# Side-chain swaps in a minibinder for a Pseudomonas DUF427 protein

The target is a DUF427 domain-containing protein from Pseudomonas.

Target sequence: MKTPDYDHPITVTSCKGTVSVLFKDTLLARSEHALLLEEAKYPPVIYIPRSDIRIEHYVRTEHQTHCPYKGDANYFSLDIHGLRIPNAVWTYEHPYRAVAQLKNHVAFYPERVTFVTQVQHG

Starting binder: MELTEEEKRIVEEYAKEFEEQMKNVALYLIFLRRTGLSAKFIRAYAEWFIEESAEELPNEKMRRRALKIFRKINERIRKEYFKKHGVEN

Predicted structure:
Amino acid sequence: MKTPDYDHPITVTSCKGTVSVLFKDTLLARSEHALLLEEAKYPPVIYIPRSDIRIEHYVRTEHQTHCPYKGDANYFSLDIHGLRIPNAVWTYEHPYRAVAQLKNHVAFYPERVTFVTQVQHG
Amino acid sequence: MELTEEEKRIVEEYAKEFEEQMKNVALYLIFLRRTGLSAKFIRAYAEWFIEESAEELPNEKMRRRALKIFRKINERIRKEYFKKHGVEN
């Protein structure tokens, strides 16, 4: 386990507004409680609470990866009317202390899905 | 050495997939831009994505052809999408 520092900073902040994730016309998630993870020089990642996903489209797989700073990631494939998108979604079920906020959230590869944001109604 | 006709077809298939992926990436980058991410970061991400996408091709000639095509696609899509959403590219 490595702790974030000035050479590998990690911050987690709340996203304002509503974030929706779609594949074509199929809604995969919609949340007003998305998190933005910024880590070192990597592209920022949007994390969405698992309570805000349309669970019927997610199939847990045996794929796992390890991050020295975040812990072990588990993966879901997307299943959309018979179309399988392999290991397109990940989650840290037991995130390390420094990123404990990621617990019970999922992330998506942004080239595989469509992110749509909504301005709050006034 | 010139690309074979099969190699050209394969590059074109990757380009079609890259274009669809880039539309998704453009929307993601627009969202990040609205949260305060710098234009410099957006351009760096775009270049990284172009290079990573081209690395999936099996040889250097195909990768060089793909890079040229992917850069043109990336530039066109970012210009179109950022303008449509009123966001500075």

Every structure and every effect on binding described here is a computer prediction, not a measurement.

## Tyr28Arg and Phe49Tyr

What do Tyr28Arg and Phe49Tyr do to the starting binder, our first reference? The candidate is predicted to bind far worse and has no reliable placement on the target. In the reference, Tyr28 on helix 1 hydrogen-bonds to the backbone of target Pro44 and Ile46 and rests against Ile46, Pro110 and Phe115, while Phe49 on helix 2 meets target Glu111. A charged arginine probably suits Tyr28's nonpolar surroundings poorly, though either swap could contribute.

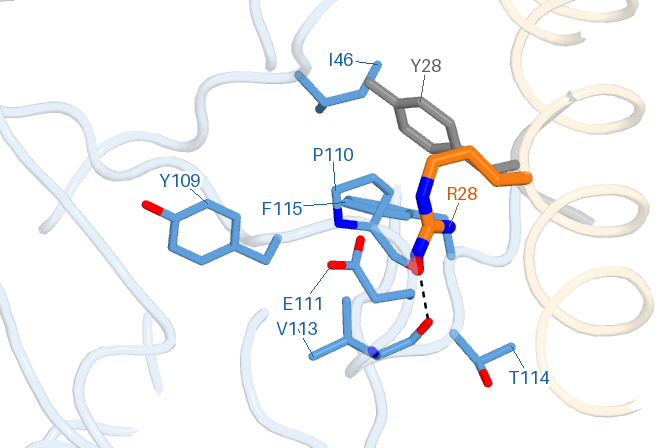
Tyr28Arg, with the old side chain in gray, the new in orange, and target residues including Ile46, Pro110 and Phe115 in blue. Here and below, any dashes link polar atoms that lie close in one sampled model; some don't hold up in repeat predictions, and the text doesn't count them.

## Leu27Glu and Leu37Pro

How about Leu27Glu in helix 1 and Leu37Pro in the following loop? Predicted binding is about the same, and the reference stays. Leu27 only grazes target Thr114 and Phe115, whereas glutamate leans on Thr114. Proline keeps leucine's contact with target Pro44, so little changes at the interface.

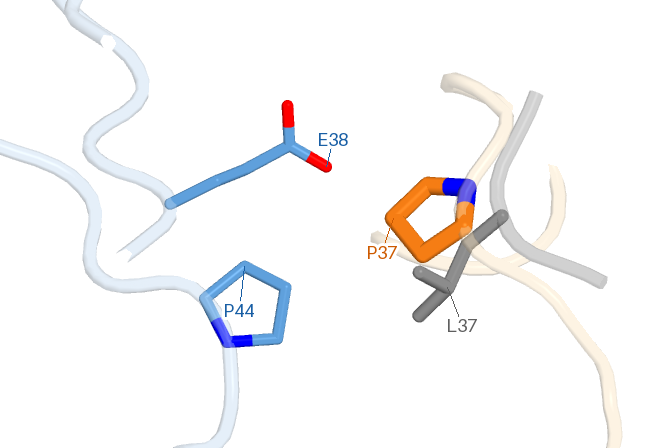
Leu37Pro beside target Glu38 and Pro44.

## Tyr28Trp and Phe41Ile

What happens with Tyr28Trp and Phe41Ile? This pair is predicted to bind worse. Tryptophan touches target Pro44, Pro110 and Phe115, but loses Ile46 and tyrosine's backbone hydrogen bonds. On helix 2, the smaller Ile41 gives up phenylalanine's contact with target Pro44. Either loss could matter.

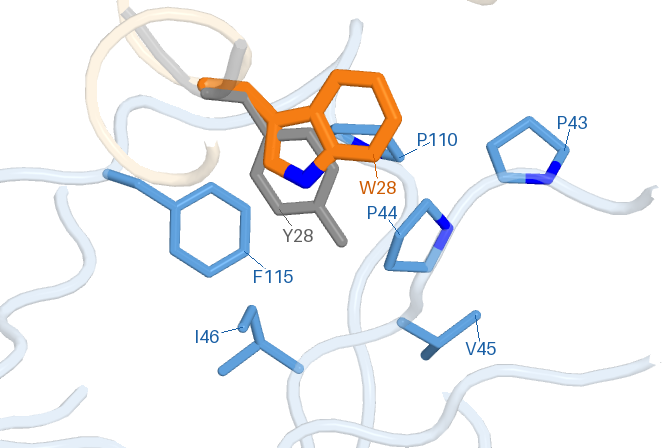
Tyr28Trp among target Pro44, Ile46, Pro110 and Phe115.

## Tyr28Met and Leu37Met

How do two methionines, Tyr28Met and Leu37Met, compare? Modelled binding is far worse, and no trustworthy complex emerges. Both original residues engage target Pro44. Methionine is nonpolar but has neither tyrosine's ring nor its hydroxyl, which hints that greasiness alone is not enough at position 28.

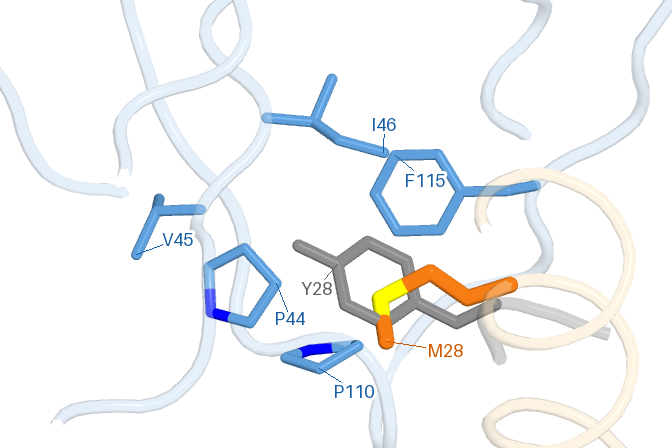
Tyr28Met with target Pro44, Ile46, Pro110 and Phe115.

## Asn24Arg and Tyr28Val

What follows from Asn24Arg and Tyr28Val? The binder is expected to bind far worse, with its position left uncertain. Asn24, one helical turn from Tyr28, hydrogen-bonds to target Thr114 and the backbone of Glu111. Arginine may be too long to copy that arrangement, and valine too short to fill the ring's space.

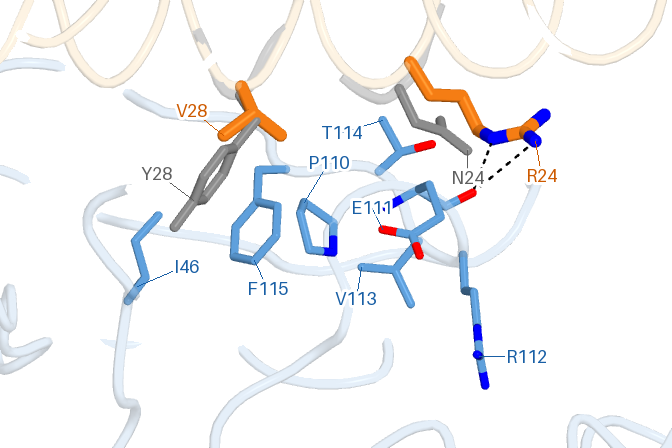
Asn24Arg and Tyr28Val near target Ile46, Glu111, Thr114 and Phe115.

## Leu27Phe, Leu32Phe and Phe49Leu

And if leucines and phenylalanines are exchanged through Leu27Phe, Leu32Phe and Phe49Leu? Far worse binding is predicted, without a dependable structure to inspect. In the reference, Leu32 sits against target Pro44 and Phe49 against target Glu111. The new rings might crowd helix 1 while Leu49 leaves a gap, but the effects cannot be separated.

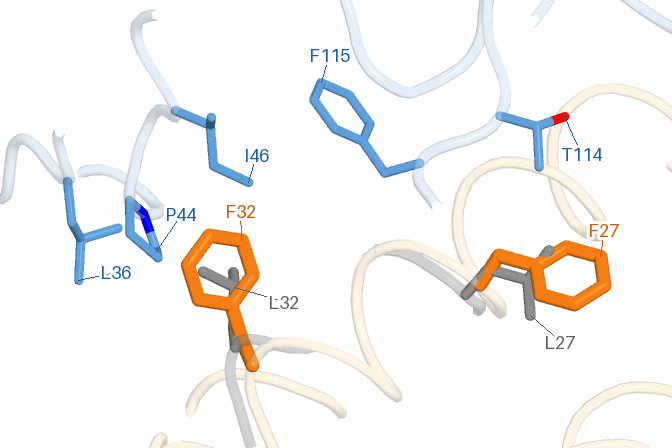
Leu32Phe and Leu27Phe with target Leu36, Pro44, Thr114 and Phe115.

## Tyr28Phe and Leu37Phe

Where do Tyr28Phe and Leu37Phe lead? This candidate is predicted to bind better and becomes the reference. Phe28 loses the hydroxyl's hydrogen bonds but keeps its ring against target Ile46, Pro110 and Phe115. In the loop, Phe37 reaches beyond target Pro44 to Leu36 and Glu38. Binder Tyr45 also picks up target Pro44, while binder Phe31 loses target Val19. The broader loop contact plausibly helps, though neither swap is tested alone.

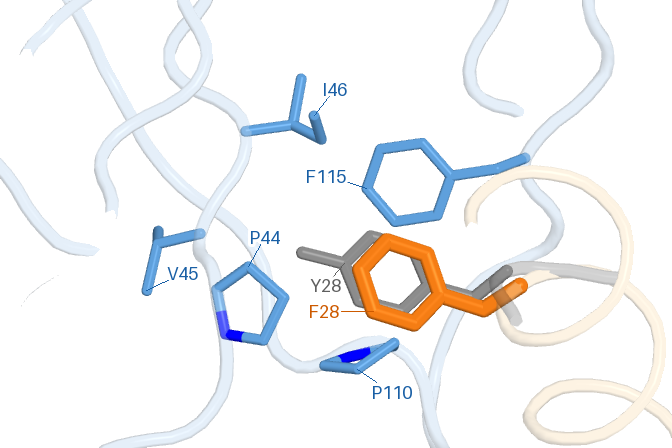
Tyr28Phe amid target Pro44, Ile46, Pro110 and Phe115.

## Phe28Tyr and Phe31Ser

What does Phe28Tyr do alongside Phe31Ser? Together they are predicted to bind worse. Tyr28 recovers its backbone hydrogen bonds. A turn further along helix 1, serine hydrogen-bonds to target Thr117 but lacks phenylalanine's contact with Ile46. The new polar bond may not repay the lost nonpolar cover.

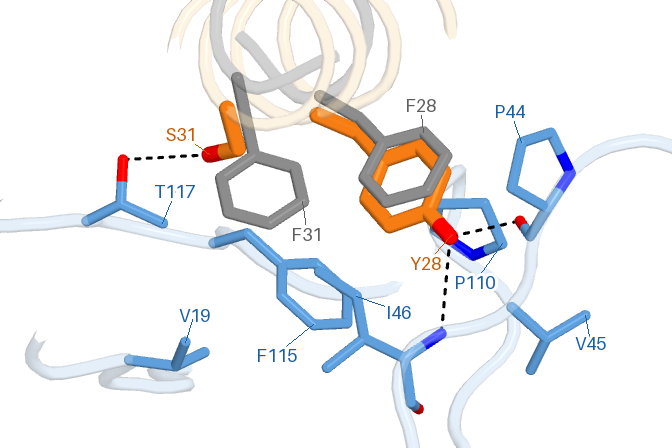
Phe28Tyr and Phe31Ser near target Pro44, Ile46 and Thr117.

## Asn24Arg and Phe28Tyr

How does Asn24Arg fare with Phe28Tyr? Computed binding is worse than the reference's. Arg24 keeps the bond to target Glu111's backbone and adds contact with Arg112, but drops the bond to Thr114. Tyr28 bonds to the target backbone only at Pro44, and binder Phe31 regains target Val19. The incomplete hydrogen bonding may outweigh the added contacts.

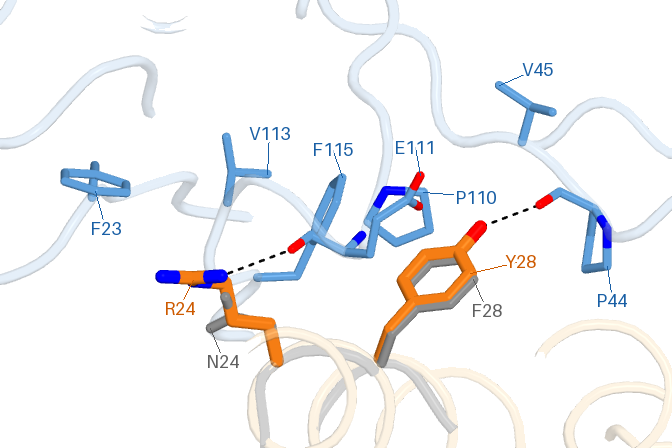
Asn24Arg and Phe28Tyr with target Pro44, Glu111, Val113 and Phe115.

## Asn24Tyr and Phe28Ile

What if Asn24Tyr and Phe28Ile move the ring one turn along the helix? The prediction is far worse binding, with no settled docking. Tyrosine probably cannot mimic asparagine's compact bonds to target Glu111 and Thr114, and branched isoleucine offers target Pro110 and Phe115 no flat face.

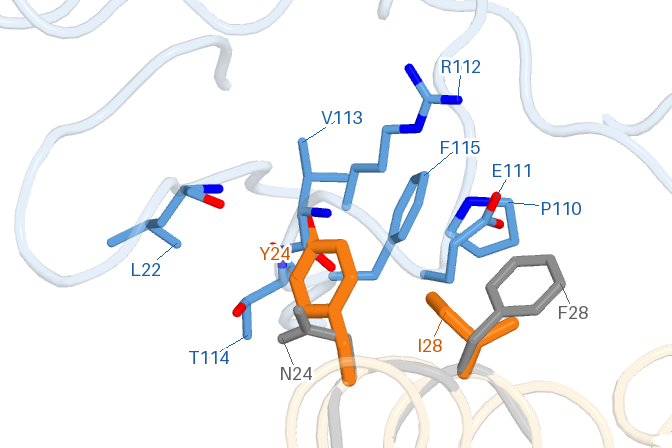
Asn24Tyr and Phe28Ile laid onto the reference's pose, near target Pro110, Glu111, Thr114 and Phe115.

## Ala26Met and Phe37Ile

What comes of Ala26Met with Phe37Ile? The candidate is predicted to bind far worse. Position 26 on helix 1 makes no lasting target contact in either form. Ile37 holds target Pro44 but lets go of Leu36 and Glu38, and binder Tyr45 and Trp48 lose target Pro44 and Pro43, respectively. The loop's ring may therefore also help seat helix 2.

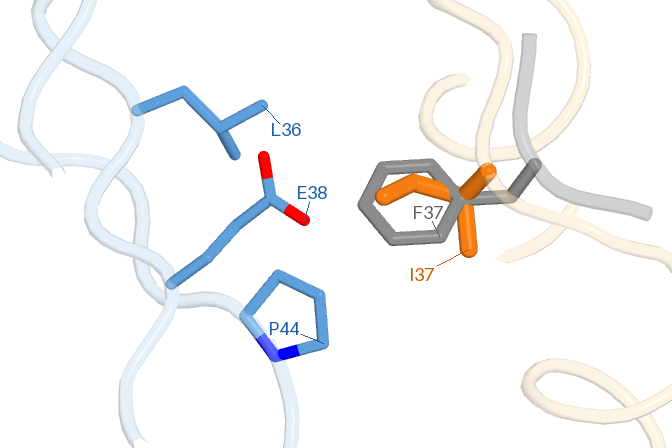
Phe37Ile beside target Leu36, Glu38 and Pro44.

## Leu27Ala and Thr35Asn

Do Leu27Ala and Thr35Asn, both on helix 1, change anything? The binder is predicted to bind better, and both swaps enter the reference. Alanine skims target Thr114 and Phe115 just as leucine does. Asn35 brushes target Cys15, Lys16 and Thr117, where threonine has no stable contact, and binder Phe31 regains target Val19. These small shifts do not clearly explain the gain.

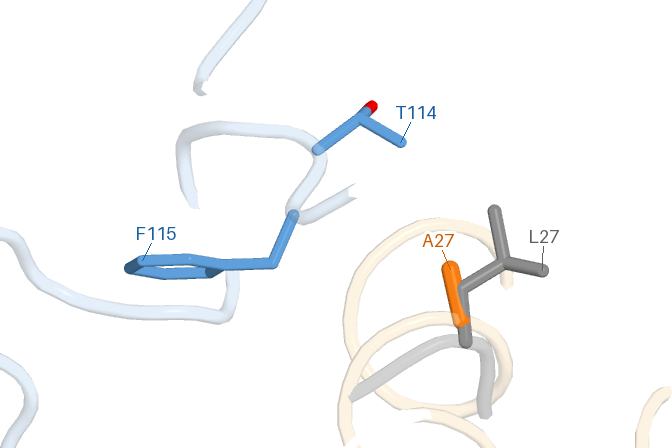
Leu27Ala next to target Thr114 and Phe115.

## Gln21Tyr and Asn24Met

How do Gln21Tyr and Asn24Met compare with this reference? They are predicted to bind worse. Position 21 on helix 1 lies against target Glu111 either way. Met24 adds contact with target Phe23 and Arg112, but the hydrogen bonds to Glu111 and Thr114 disappear. Polar pairing seems to count for more here than extra reach.

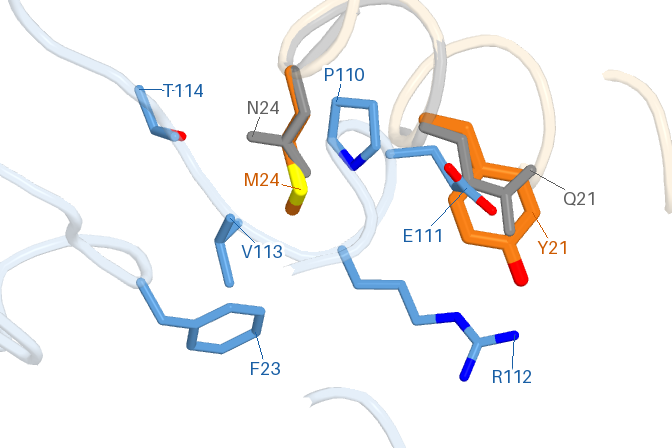
Asn24Met and Gln21Tyr near target Phe23, Glu111, Arg112 and Thr114.

## Ala27Met, Phe28Ile and Leu32Ile

What about Ala27Met, Phe28Ile and Leu32Ile together? Expected binding is far worse, and the complex is too uncertain to read. The ring facing target Ile46, Pro110 and Phe115 is gone, and the side chain beside target Pro44 changes shape. Isoleucine branches close to the backbone, which may hamper both the fit and the helix.

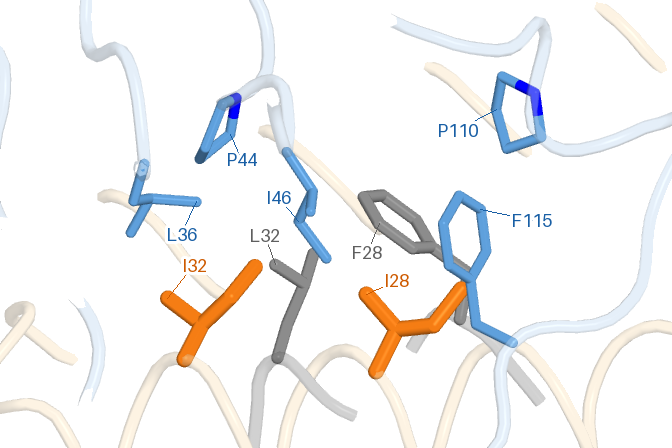
Phe28Ile and Leu32Ile among target Pro44, Ile46, Pro110 and Phe115.

## Gln21Lys and Tyr45Trp

What is the effect of Gln21Lys and Tyr45Trp? Worse binding is predicted. Lys21 touches target Glu111 as glutamine does, with no salt bridge evident despite the opposite charges. On helix 2, Trp45 keeps target Pro43 but trades Pro44 for Pro110, and binder Phe28 loses target Ile46. The larger ring may nudge the binder out of position.

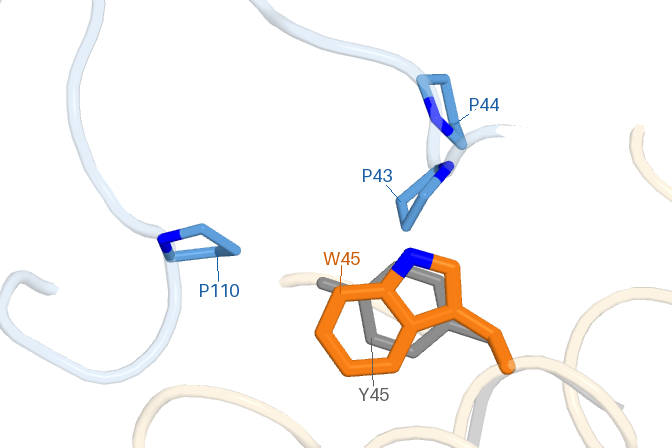
Tyr45Trp with target Pro43, Pro44 and Pro110.

## Phe28Glu and Phe37Leu

How does the binder respond to Phe28Glu and Phe37Leu? It is predicted to bind far worse and finds no convincing site. Glutamate would bury a charge among target Ile46, Pro110 and Phe115, which is usually costly. Leucine probably also forfeits the loop's reach to target Leu36 and Glu38.

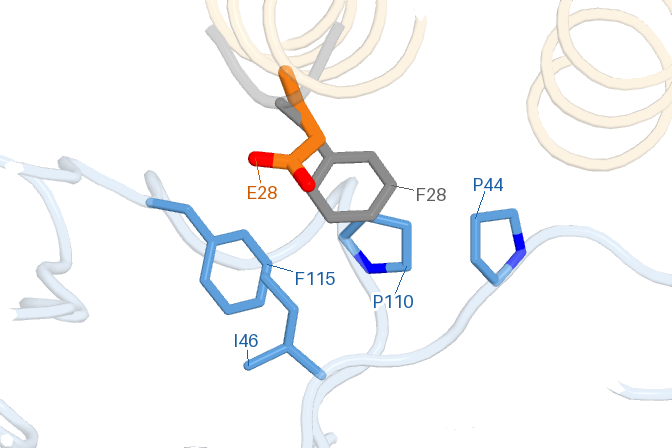
Phe28Glu near target Pro44, Ile46, Pro110 and Phe115.

## Asn24Lys and Phe28Tyr

What results from Asn24Lys with Phe28Tyr? Modelled binding is far worse, with no credible arrangement of the two chains. Tyrosine fits position 28 in the starting binder, so suspicion falls on lysine. Its long, charged side chain is an unlikely substitute for the short amide that links target Glu111 and Thr114.

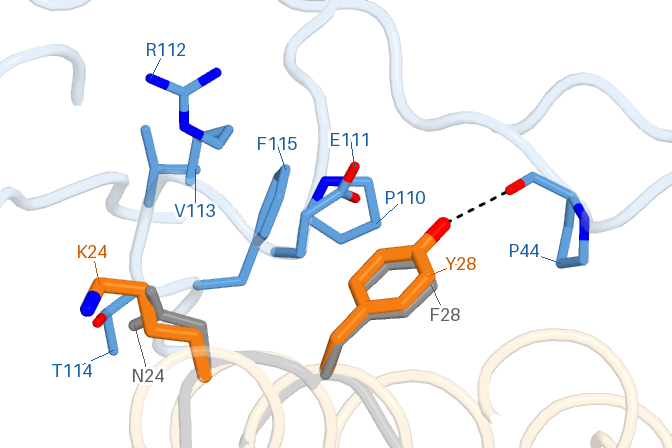
Asn24Lys and Phe28Tyr beside target Pro44, Glu111, Thr114 and Phe115.

## Gln21Met, Phe28Tyr and Leu32Lys

Where do Gln21Met, Phe28Tyr and Leu32Lys leave the binder? It is expected to bind far worse, and its new contacts cannot be determined. Lys32 brings a charge to where leucine covers target Pro44, a plausible penalty. Losing polar Gln21 beside target Glu111 could also contribute.

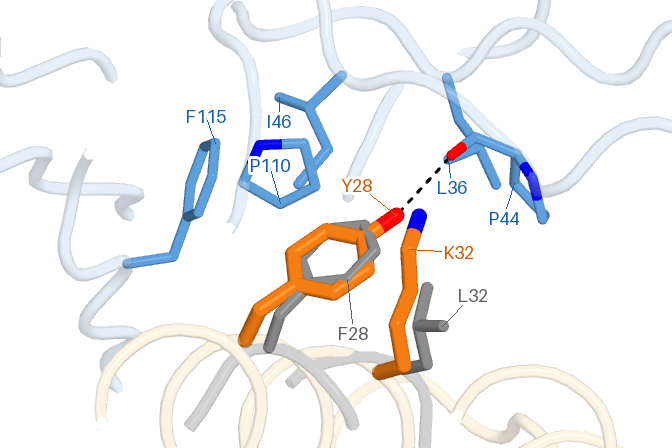
Phe28Tyr and Leu32Lys with target Leu36, Pro44, Ile46 and Phe115.

## Phe28Tyr, Phe31Ile and Arg34Leu

How do Phe28Tyr, Phe31Ile and Arg34Leu work together? The candidate is predicted to bind better and becomes the reference. Tyr28 restores the backbone hydrogen bonds to target Pro44 and Ile46. Ile31 loses target Val19 but keeps Ile46, Phe115 and Thr117. Near the end of helix 1, Arg34 only grazes target Val119, and leucine adds faint contact with Lys16 and Thr117. Binder Asn35 now settles against target Cys15, Lys16 and Leu36. The smaller side chains may let this end of the helix sit closer, though no single swap can take the credit.

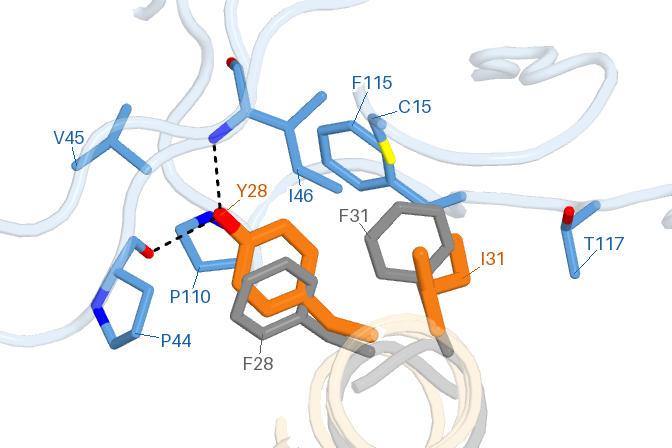
Phe28Tyr and Phe31Ile among target Pro44, Ile46, Phe115 and Thr117.

## Leu27Ala, Phe31Ile, Arg34Leu, Thr35Asn and Leu37Phe together

The best design overall carries these five swaps, with tyrosine back at position 28. It is predicted to bind far better than the start, and its interface is modelled with confidence.

Final binder: MELTEEEKRIVEEYAKEFEEQMKNVAAYLIILRLNGFSAKFIRAYAEWFIEESAEELPNEKMRRRALKIFRKINERIRKEYFKKHGVEN

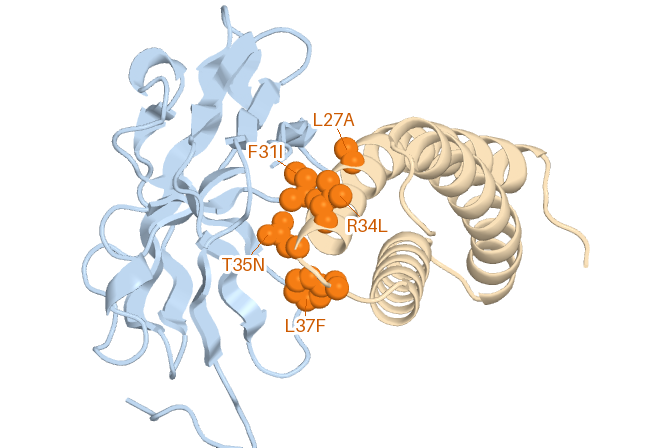
The whole final complex, with the target in pale blue, the binder in pale orange and side chains that differ from the start as orange spheres.

## What this target wants from a binder

The predictions favor tyrosine or phenylalanine at binder position 28, against target Ile46, Pro110 and Phe115, and asparagine at 24, hydrogen-bonded to target Glu111 and Thr114. Around target Pro43 and Pro44 they favor a largely nonpolar cover of binder Leu32, Phe37, Phe41, Tyr45 and Trp48, with Phe37 extending to target Leu36 and Glu38. Binder Gln21, Val25 and Phe49 flank target Glu111.

Position 31 appears to need a nonpolar side chain that reaches target Ile46, such as isoleucine or phenylalanine. At the rim, the preferred design has Ala27 and Leu34, with Asn35 hydrogen-bonding to the backbone of target Lys16.

The predictions disfavor charged or nonaromatic residues at 28, long or bulky replacements at 24, serine at 31, replacing Leu32, shrinking the aromatic side chains at 37, 41 or 49, and tryptophan at 28 or 45. Because every candidate combines swaps, each of these preferences is an inference from the pattern across the series.